Q: The target is a DUF961 domain-containing protein from Flavonifractor, or possibly one domain of it: MPKIVGVVRTSFTAKDGTQISGRTFFTEEPVKPDQGIGQRTDRFFLSDAKLATLSFKPDLALGFEVQILYNRYGKVENLVLIDQLDSDLEVET

The starting binder is a nanobody: QVKLEESGGGSVQAGGSLRLSCAASGHISSISLMGWFRQVPGKEREGVARINTGNGYTWYADSVRDRFTISQDNAKNTVYLQMNSLKLEDTAIYYCTLEYARRLTYGSDGDVWGQGTQVTVSS

Co-folded model of the target and the binder:
Amino acid sequence: MPKIVGVVRTSFTAKDGTQISGRTFFTEEPVKPDQGIGQRTDRFFLSDAKLATLSFKPDLALGFEVQILYNRYGKVENLVLIDQLDSDLEVET
Amino acid sequence: QVKLEESGGGSVQAGGSLRLSCAASGHISSISLMGWFRQVPGKEREGVARINTGNGYTWYADSVRDRFTISQDNAKNTVYLQMNSLKLEDTAIYYCTLEYARRLTYGSDGDVWGQGTQVTVSS
């Protein structure tokens, strides 16, 4: 499961001249032992519009594991925090 | 509800050190962060340092980076702020906090604040 290891304020001018801002996320995930050693890394950008739809506060997300959801074009559409407390809670109640 | 019990404030000469402690009573979720905000009278509160109590990841305000260190005990219910190389501008009321990374329907309803402890740095 990827873990957020960096959140960077990012802005740029799109090709149509529009100013875009958001956050670039950096993630790590251990390489599976049968495939190698070390960490697999990734990075991706979410605009402020996409950030507002997240179920969590991006600037408080350092160190959390996430599920990364992609749209049909291969771009990151959503991030879902993995809450290990939820997996540890008793369900019988 | 989690309650926060803080200690360790006081007066110190510039260049000196202080260590703040904050003990949480009750269960702390792995999606929570403990840490400190500070407030100088007449100014807005600002975040100082945070730790994800589940995995130990830390965050620091730029103004304190490399001078302050946040850490936690093995039980993960007490956090410490080691403040080194203190400057006059570090004088403030320091509040221990518990914050949640999830966006709850009630926003800040789950956040918890201590009573605050005065830190005074003199020349």
């Amino acid at each position: 499961m990827p873990k957020i290891v960096g959140v960077v304020r990012t802005s740029f001018t799109a090709k149509d001249g529009t100013q875009i801002s958001g956050r670039t996320f950096f993630t790590e995930e251990p390489v599976k032992p049968d495939q190698g050693i070390g960490q697999r890394t990734d990075r991706f950008f979410l605009s402020d519009a996409k950030l507002a739809t997240l179920s969590f506060k991006p600037d408080l997300a350092l160190g959390f594991e996430v599920q990364i959801l992609y749209n049909r074009y291969g771009k990151v559409e959503n991030l879902v925090l993995i809450d290990q407390l939820d997996s540890d809670l008793e369900v019988e109640t | 509800q989690v309650k926060l019990e803080e200690s360790g404030g006081g007066s110190v000469q510039a260049g000196g050190s202080l260590r703040l402690s904050c003990a949480a009573s009750g269960h702390i979720s792995s999606i929570s962060l403990m840490g400190w905000f500070r407030q100088v009278p007449g100014k807005e509160r600002e975040g100082v340092a945070r730790i994800n109590t589940g995995n130990g990841y830390t965050w620091y305000a730029d103004s304190v980076r490399d001078r302050f260190t946040i850490s936690q005990d093995n039980a993960k219910n007490t956090v410490y702020l080691q403040m080194n190389s203190l400057k006059l501008e570090d004088t403030a009321i320091y509040y221990c906090t518990l914050e949640y990374a999830r966006r709850l329907t009630y926003g800040s309803d789950g956040d918890v604040w201590g009573q605050g402890t005065q830190v005074t740095v003199s020349s």

Where do they meet?

A: The site centres on the target's hydrophobic Leu60, Leu62 and Phe64, with accessible backbone from Ser55 to Lys57 and an acidic stretch around Asp83. The nanobody uses all three binding loops, CDR1, CDR2 and CDR3. Numbering runs sequentially along each chain, without an antibody scheme. Every structure and outcome here is computed, and none is measured.

Q: What does Tyr100Arg do in the binder's CDR3?

A: It is predicted to be damaging. Tyr100 hydrogen-bonds through its backbone to target Lys57, and the mutant cannot be placed reliably. Repulsion between arginine and that lysine is one possible cause. The starting sequence remains the working design.

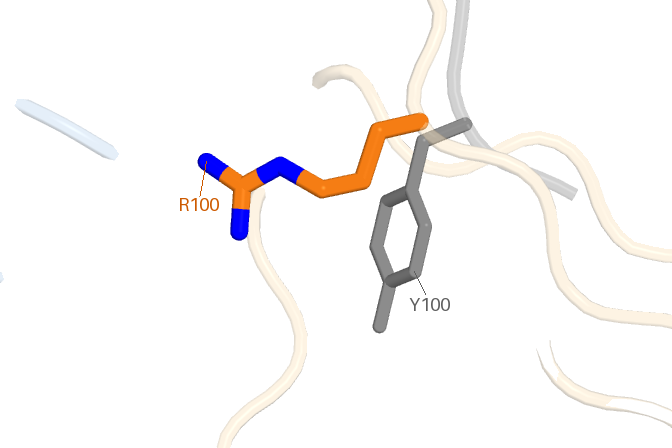
Tyr100Arg, with the old side chain gray and the new one orange; target residues, blue in other close-ups, are too distant to be drawn. Here and below, any dashes link polar atoms that lie close in one sampled model; a bond that most other predictions lack is treated as absent in the text.

Q: And Tyr57Gly, in CDR2?

A: Computed binding goes down, so tyrosine stays. Its ring lies against target Lys3, Val5, Leu62 and Gly63. Glycine has no side chain to cover that surface, which probably explains why no dependable binding pose emerges.

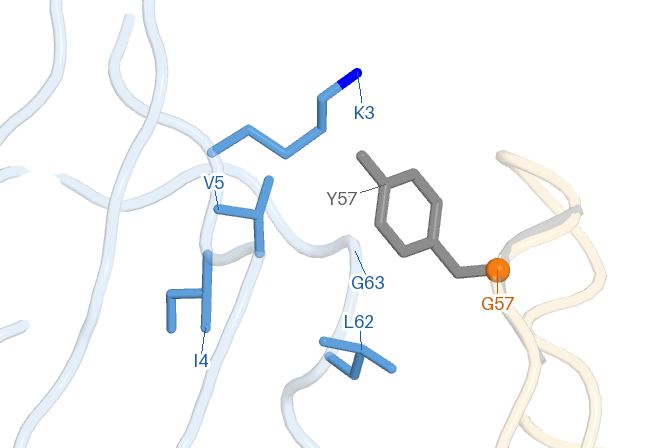
Tyr57Gly laid onto the earlier pose, with target Lys3, Val5, Leu62 and Gly63.

Q: How does Ala101Val fare in CDR3?

A: The predicted effect is positive. Valine keeps alanine's backbone hydrogen bond with target Lys57 and its contacts with Leu60 and Phe64, and also reaches Leu81. The larger hydrophobic side chain seems to fill spare room. Binder Ser30 gains contact with target Leu85 too, and Val101 joins the working design.

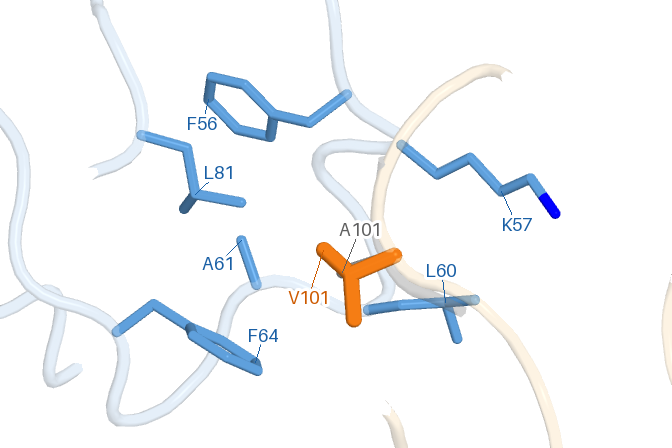
Ala101Val among target Lys57, Leu60, Phe64 and Leu81.

Q: What about Arg102Leu/Arg103Lys, just along the loop?

A: Computed binding goes up, and both are carried forward. Arg102 has a salt bridge to target Asp83 and a hydrogen bond to the Leu81 backbone, whereas leucine only grazes the target. Lys103 retains arginine's hydrogen bonds to the target backbone at Leu51, Leu54 and Ser55, loses the one at Phe56 and adds packing against Leu54. These contacts do not readily explain the gain, and neither replacement can be credited alone.

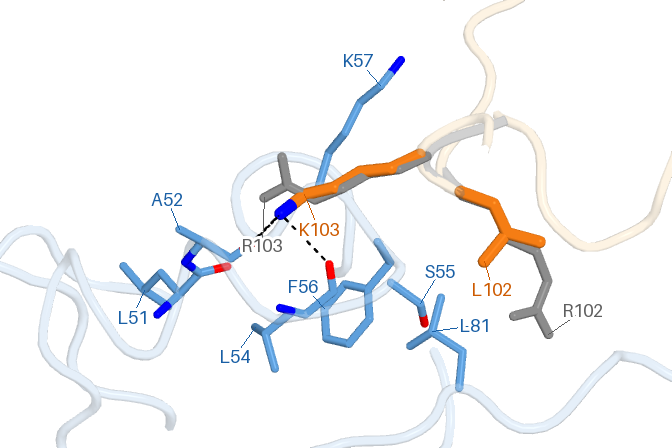
Arg102Leu/Arg103Lys with target Leu51, Leu54, Ser55, Phe56 and Leu81.

Q: What happens with Ser30Arg, in CDR1?

A: It is predicted to be tolerated, with no real change, so serine stays. Ser30 hydrogen-bonds to target Asp83 and Asp86, while arginine finds no lasting partner. Either those bonds contribute little, or general attraction to this acidic stretch makes up for them.

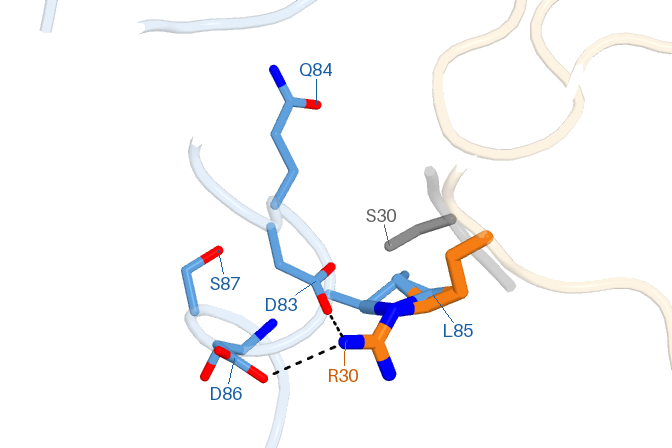
Ser30Arg beside the target stretch from Asp83 to Ser87.

Q: And Ser30Gly/Leu33Ile/Val101Lys, spanning CDR1 and CDR3?

A: The predicted effect is strongly negative, and the mutant, which has no reliable pose, is dropped. Glycine removes the Ser30 hydroxyl, while binder Leu33 and Val101 both normally rest on target Leu60 and Phe64. Putting a charged lysine on that hydrophobic patch is a plausible cause, though it is not isolated here.

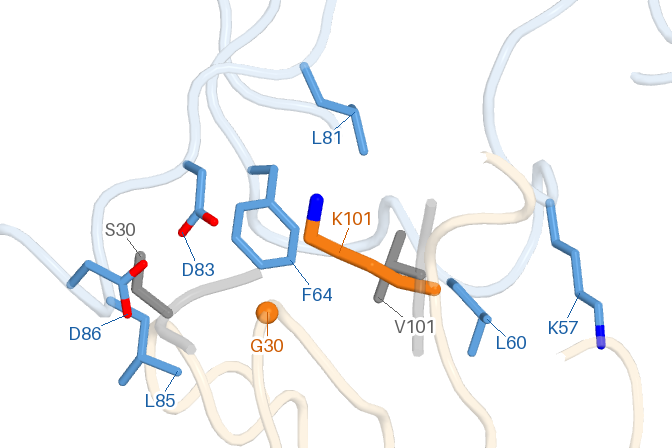
Val101Lys and Ser30Gly with target Lys57, Leu60, Phe64, Asp83 and Asp86.

Q: What does Ser30Lys/Lys103Ser give?

A: Computed binding goes down sharply, with no trustworthy pose, and neither replacement is kept. Serine is probably too short to reach the backbone of target Leu51 and Leu54 as Lys103 does. Ser30 also gives up its hydroxyl, but since arginine is tolerated there, position 103 is the likelier cause.

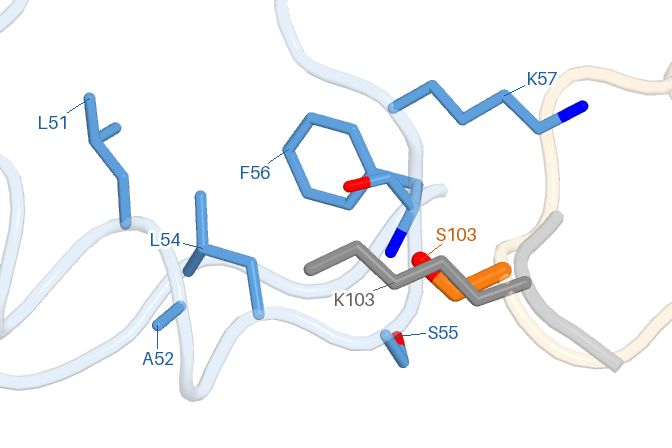
Lys103Ser with target Leu51, Leu54, Ser55 and Phe56.

Q: How about Ser30Leu alone?

A: It is predicted to be damaging, so Ser30 remains. The hydrogen bonds to target Asp83 and Asp86 give way to a faint contact with Leu85. Arginine loses the same bonds without penalty, which suggests that these acidic surroundings suit a polar side chain better than a hydrophobic one.

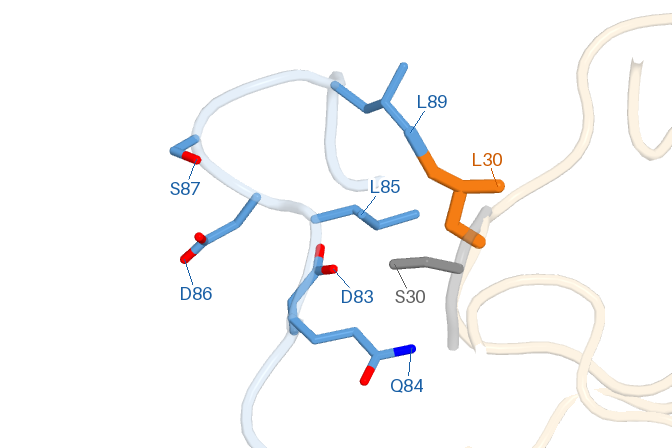
Ser30Leu near target Asp83, Leu85 and Asp86.

Q: And Ser30Gly/Tyr57Arg/Glu99Asn, with a replacement in each loop?

A: This is predicted to be severely damaging and is set aside. It alters Ser30, bonded to the target's aspartates, Tyr57, lying on target Lys3, Leu62 and Gly63, and Glu99, touching target Leu60. No convincing pose results. Losing the tyrosine ring may matter, as with Tyr57Gly, but the effects cannot be separated.

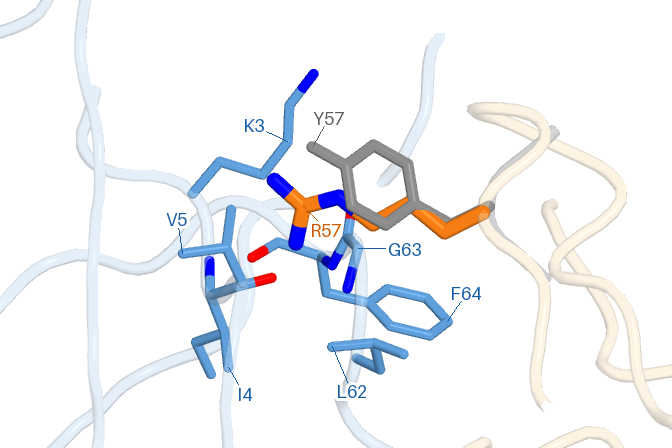
Tyr57Arg laid onto the earlier pose, with target Lys3, Val5, Leu62 and Gly63.

Q: What comes of Ser29Asp/Leu33Val in CDR1?

A: Computed binding is essentially unchanged, and the working design stands. Position 29 has no stable contact either way. The shorter Val33 loses target Phe64 and only brushes Leu60, and binder Ser30 loses its bond to target Asp83. A new hydrogen bond from binder Asn52 to the target's Leu62 backbone may compensate.

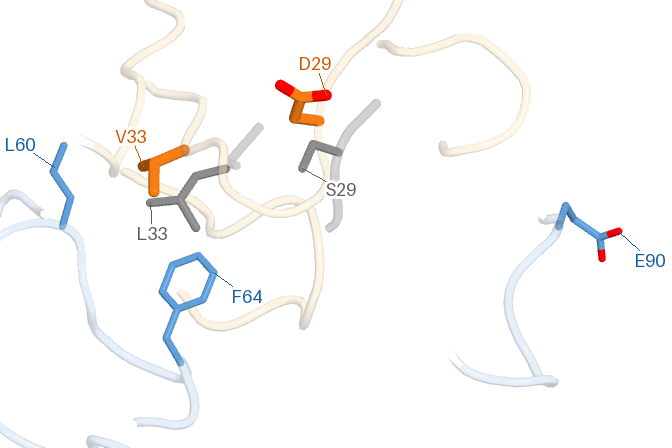
Ser29Asp/Leu33Val with target Leu60, Phe64 and Glu90.

Q: And Ser29Ala/Asn55Gly?

A: The pair is predicted to be tolerated, without a gain, and is not adopted. Position 29 still makes no lasting contact. In CDR2, glycine loses the Asn55 hydrogen bond to the target's Gly63 backbone, while binder Ile31 picks up target Leu81. That hydrogen bond therefore looks dispensable.

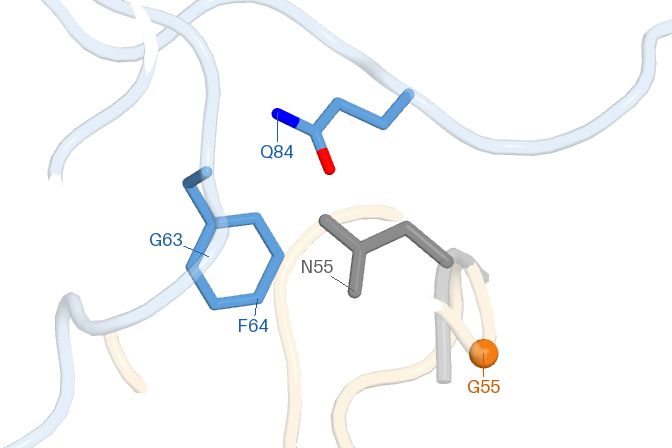
Asn55Gly with target Gly63, Phe64 and Gln84.

Q: What does Leu33Ile do by itself?

A: It is predicted to be advantageous and enters the working design. Isoleucine keeps target Phe64 but lets go of Leu60, which binder Trp59 now touches. Binder Asn52 gains a bond to the target's Leu62 backbone and Asn55 settles against target Gly63, while Ser30 and Ile31 lose target Asp83. Branching nearer the backbone may let CDR2 sit better. The earlier triple mutant evidently concealed a useful replacement.

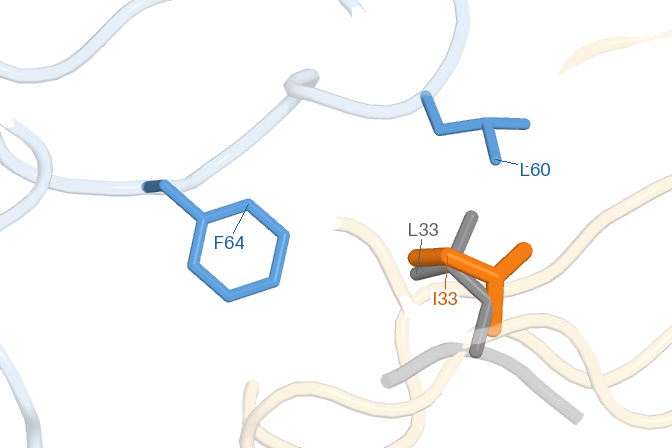
Leu33Ile with target Leu60 and Phe64.

Q: How does Ser30Met/Ile33Pro/Gly107Asp compare?

A: Computed binding goes down steeply, and none is retained. Pro33 loses target Phe64 and scarcely meets Leu60, while neither Met30 nor Asp107, in CDR3, holds a contact. The nanobody shifts, bringing its Ile28 and Ile31 onto target Leu89 and Leu85 and taking its Trp59 off Leu60. Proline, with its constrained backbone, may distort CDR1.

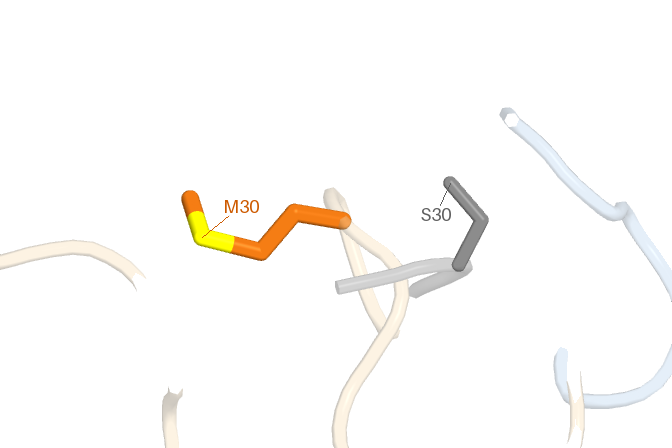
Ser30Met, with the old binder laid onto the new pose and no target residue near enough to draw.

Q: What about Tyr57His/Lys103Tyr?

A: The predicted effect is strongly negative, so both are discarded. His57 bonds to the target's Gly63 backbone but loses Lys3, Val5 and Leu62. Tyr103 preserves lysine's packing and its backbone pairing with target Ser55, but lacks the bonds to Leu51 and Leu54. The pose moves, and binder Asn52, Asn55 and Val101 lose contacts too. The smaller ring, the missing amine or both could be responsible.

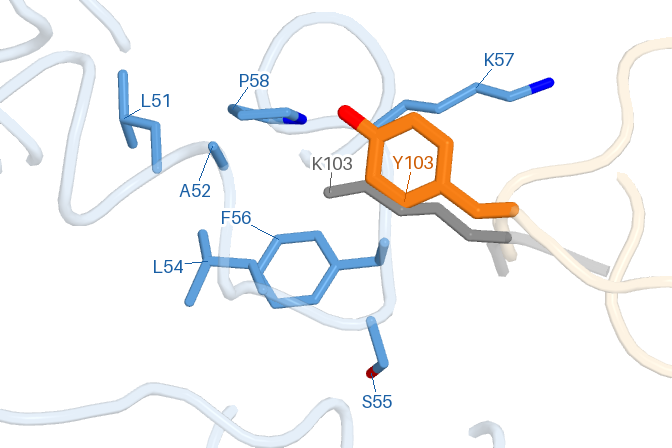
Lys103Tyr with target Leu51, Leu54, Ser55, Phe56 and Lys57.

Q: And Tyr100His/Leu104Tyr/Ser108Arg, all in CDR3?

A: The predicted effect is neutral, leaving the working design as it is. His100 keeps the backbone hydrogen bond to target Lys57. Positions 104 and 108 go from no stable contact to skimming target Ser55 and Asp88, respectively, so these side chains seem peripheral.

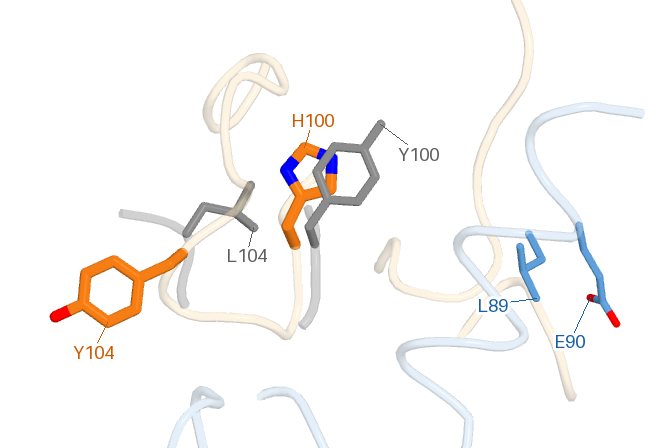
Tyr100His and Leu104Tyr with target Leu89 and Glu90.

Q: What is the result of Ile31Leu/Asn55Ser/Tyr100Asn?

A: Computed binding goes up, and all three are carried forward. Position 31 in CDR1 moves from target Phe64 to Asp83. Ser55 stays against target Gly63 without asparagine's hydrogen bond, and Asn100 maintains the backbone bond to target Lys57. Binder Leu102 also gains contact with target Gln84. No single contact clearly accounts for the improvement.

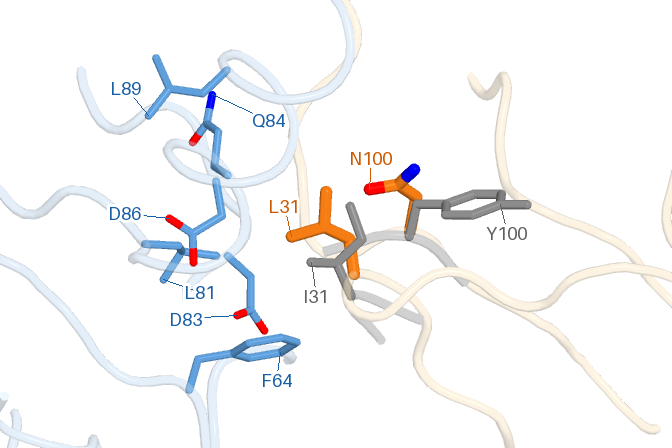
Ile31Leu and Tyr100Asn with target Phe64, Leu81, Asp83 and Gln84.

Q: And Leu31Glu/Leu102Ile/Lys103Arg?

A: The mutant is predicted to be damaging and is not kept. Glu31 puts a negative charge beside target Asp83, and Ile102 loses target Gln84. Arg103 adds hydrogen bonds to the target backbone at Ala52 and Phe56, but charge repulsion or lost packing may outweigh any benefit from them.

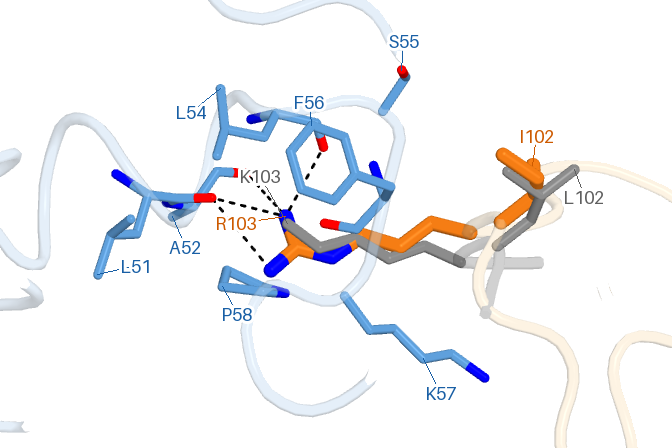
Leu102Ile and Lys103Arg with target Leu51, Ala52, Leu54, Ser55 and Phe56.

Q: What does Asn52Gly do in CDR2?

A: Computed binding goes down by a large margin, so asparagine stays. Asn52 both hydrogen-bonds to the target's Leu62 backbone and rests against Phe64, and glycine does neither. Binder Ile33 gains contact with target Leu60, apparently too little to compensate.

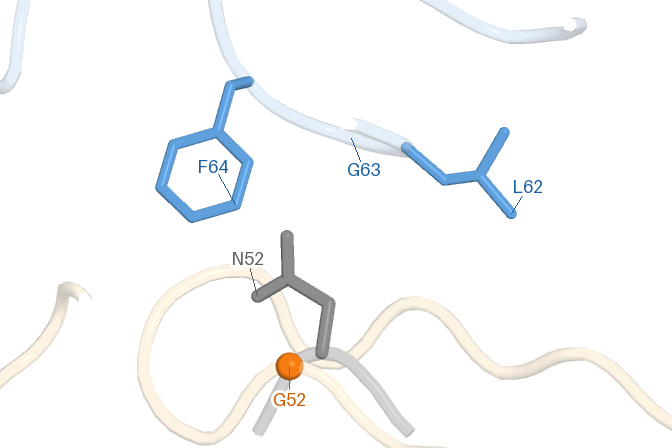
Asn52Gly with target Leu62, Gly63 and Phe64.

Q: Which design comes out best overall?

A: The one carrying Ile31Leu/Leu33Ile/Asn55Ser/Tyr100Asn/Ala101Val/Arg102Leu/Arg103Lys. It is predicted to bind far better than the start, and its interface is modelled with confidence. Its sequence is: QVKLEESGGGSVQAGGSLRLSCAASGHISSLSIMGWFRQVPGKEREGVARINTGSGYTWYADSVRDRFTISQDNAKNTVYLQMNSLKLEDTAIYYCTLENVLKLTYGSDGDVWGQGTQVTVSS

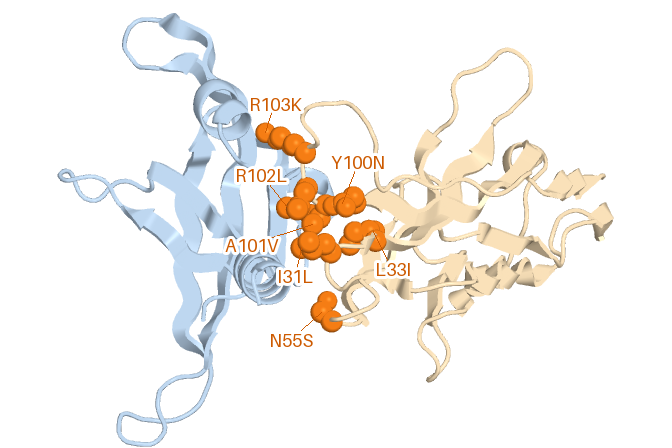
The whole final complex, target pale blue and binder pale orange, with side chains that differ from the start as orange spheres.

Q: So what does this target want from a binder?

A: The predictions favor close hydrophobic packing around target Leu60, Phe64 and Leu81. Valine at binder position 101 and isoleucine at 33 each help as single replacements, and binder Arg50, Trp59 and Glu99 also cover target Leu60. In CDR2, they favor Asn52, whose amide reaches the target's Leu62 backbone, and the broad ring of Tyr57.

They also favor hydrogen bonds to the target's exposed backbone. Binder residues 101 and 103 pair with it through their own main chain, and a long, positively charged donor such as Lys103 reaches target Leu51 and Leu54. Binder positions 29, 55, 104 and 108 look more permissive, and 100 accepts histidine or asparagine in the combinations seen.

In the binder, the predictions argue against glycine at 52 or 57, arginine at 100 and leucine at 30. Less certainly, because the evidence comes from combined replacements, they also disfavor lysine at 101, proline at 33, serine or tyrosine at 103, and an acidic residue at 31 facing target Asp83.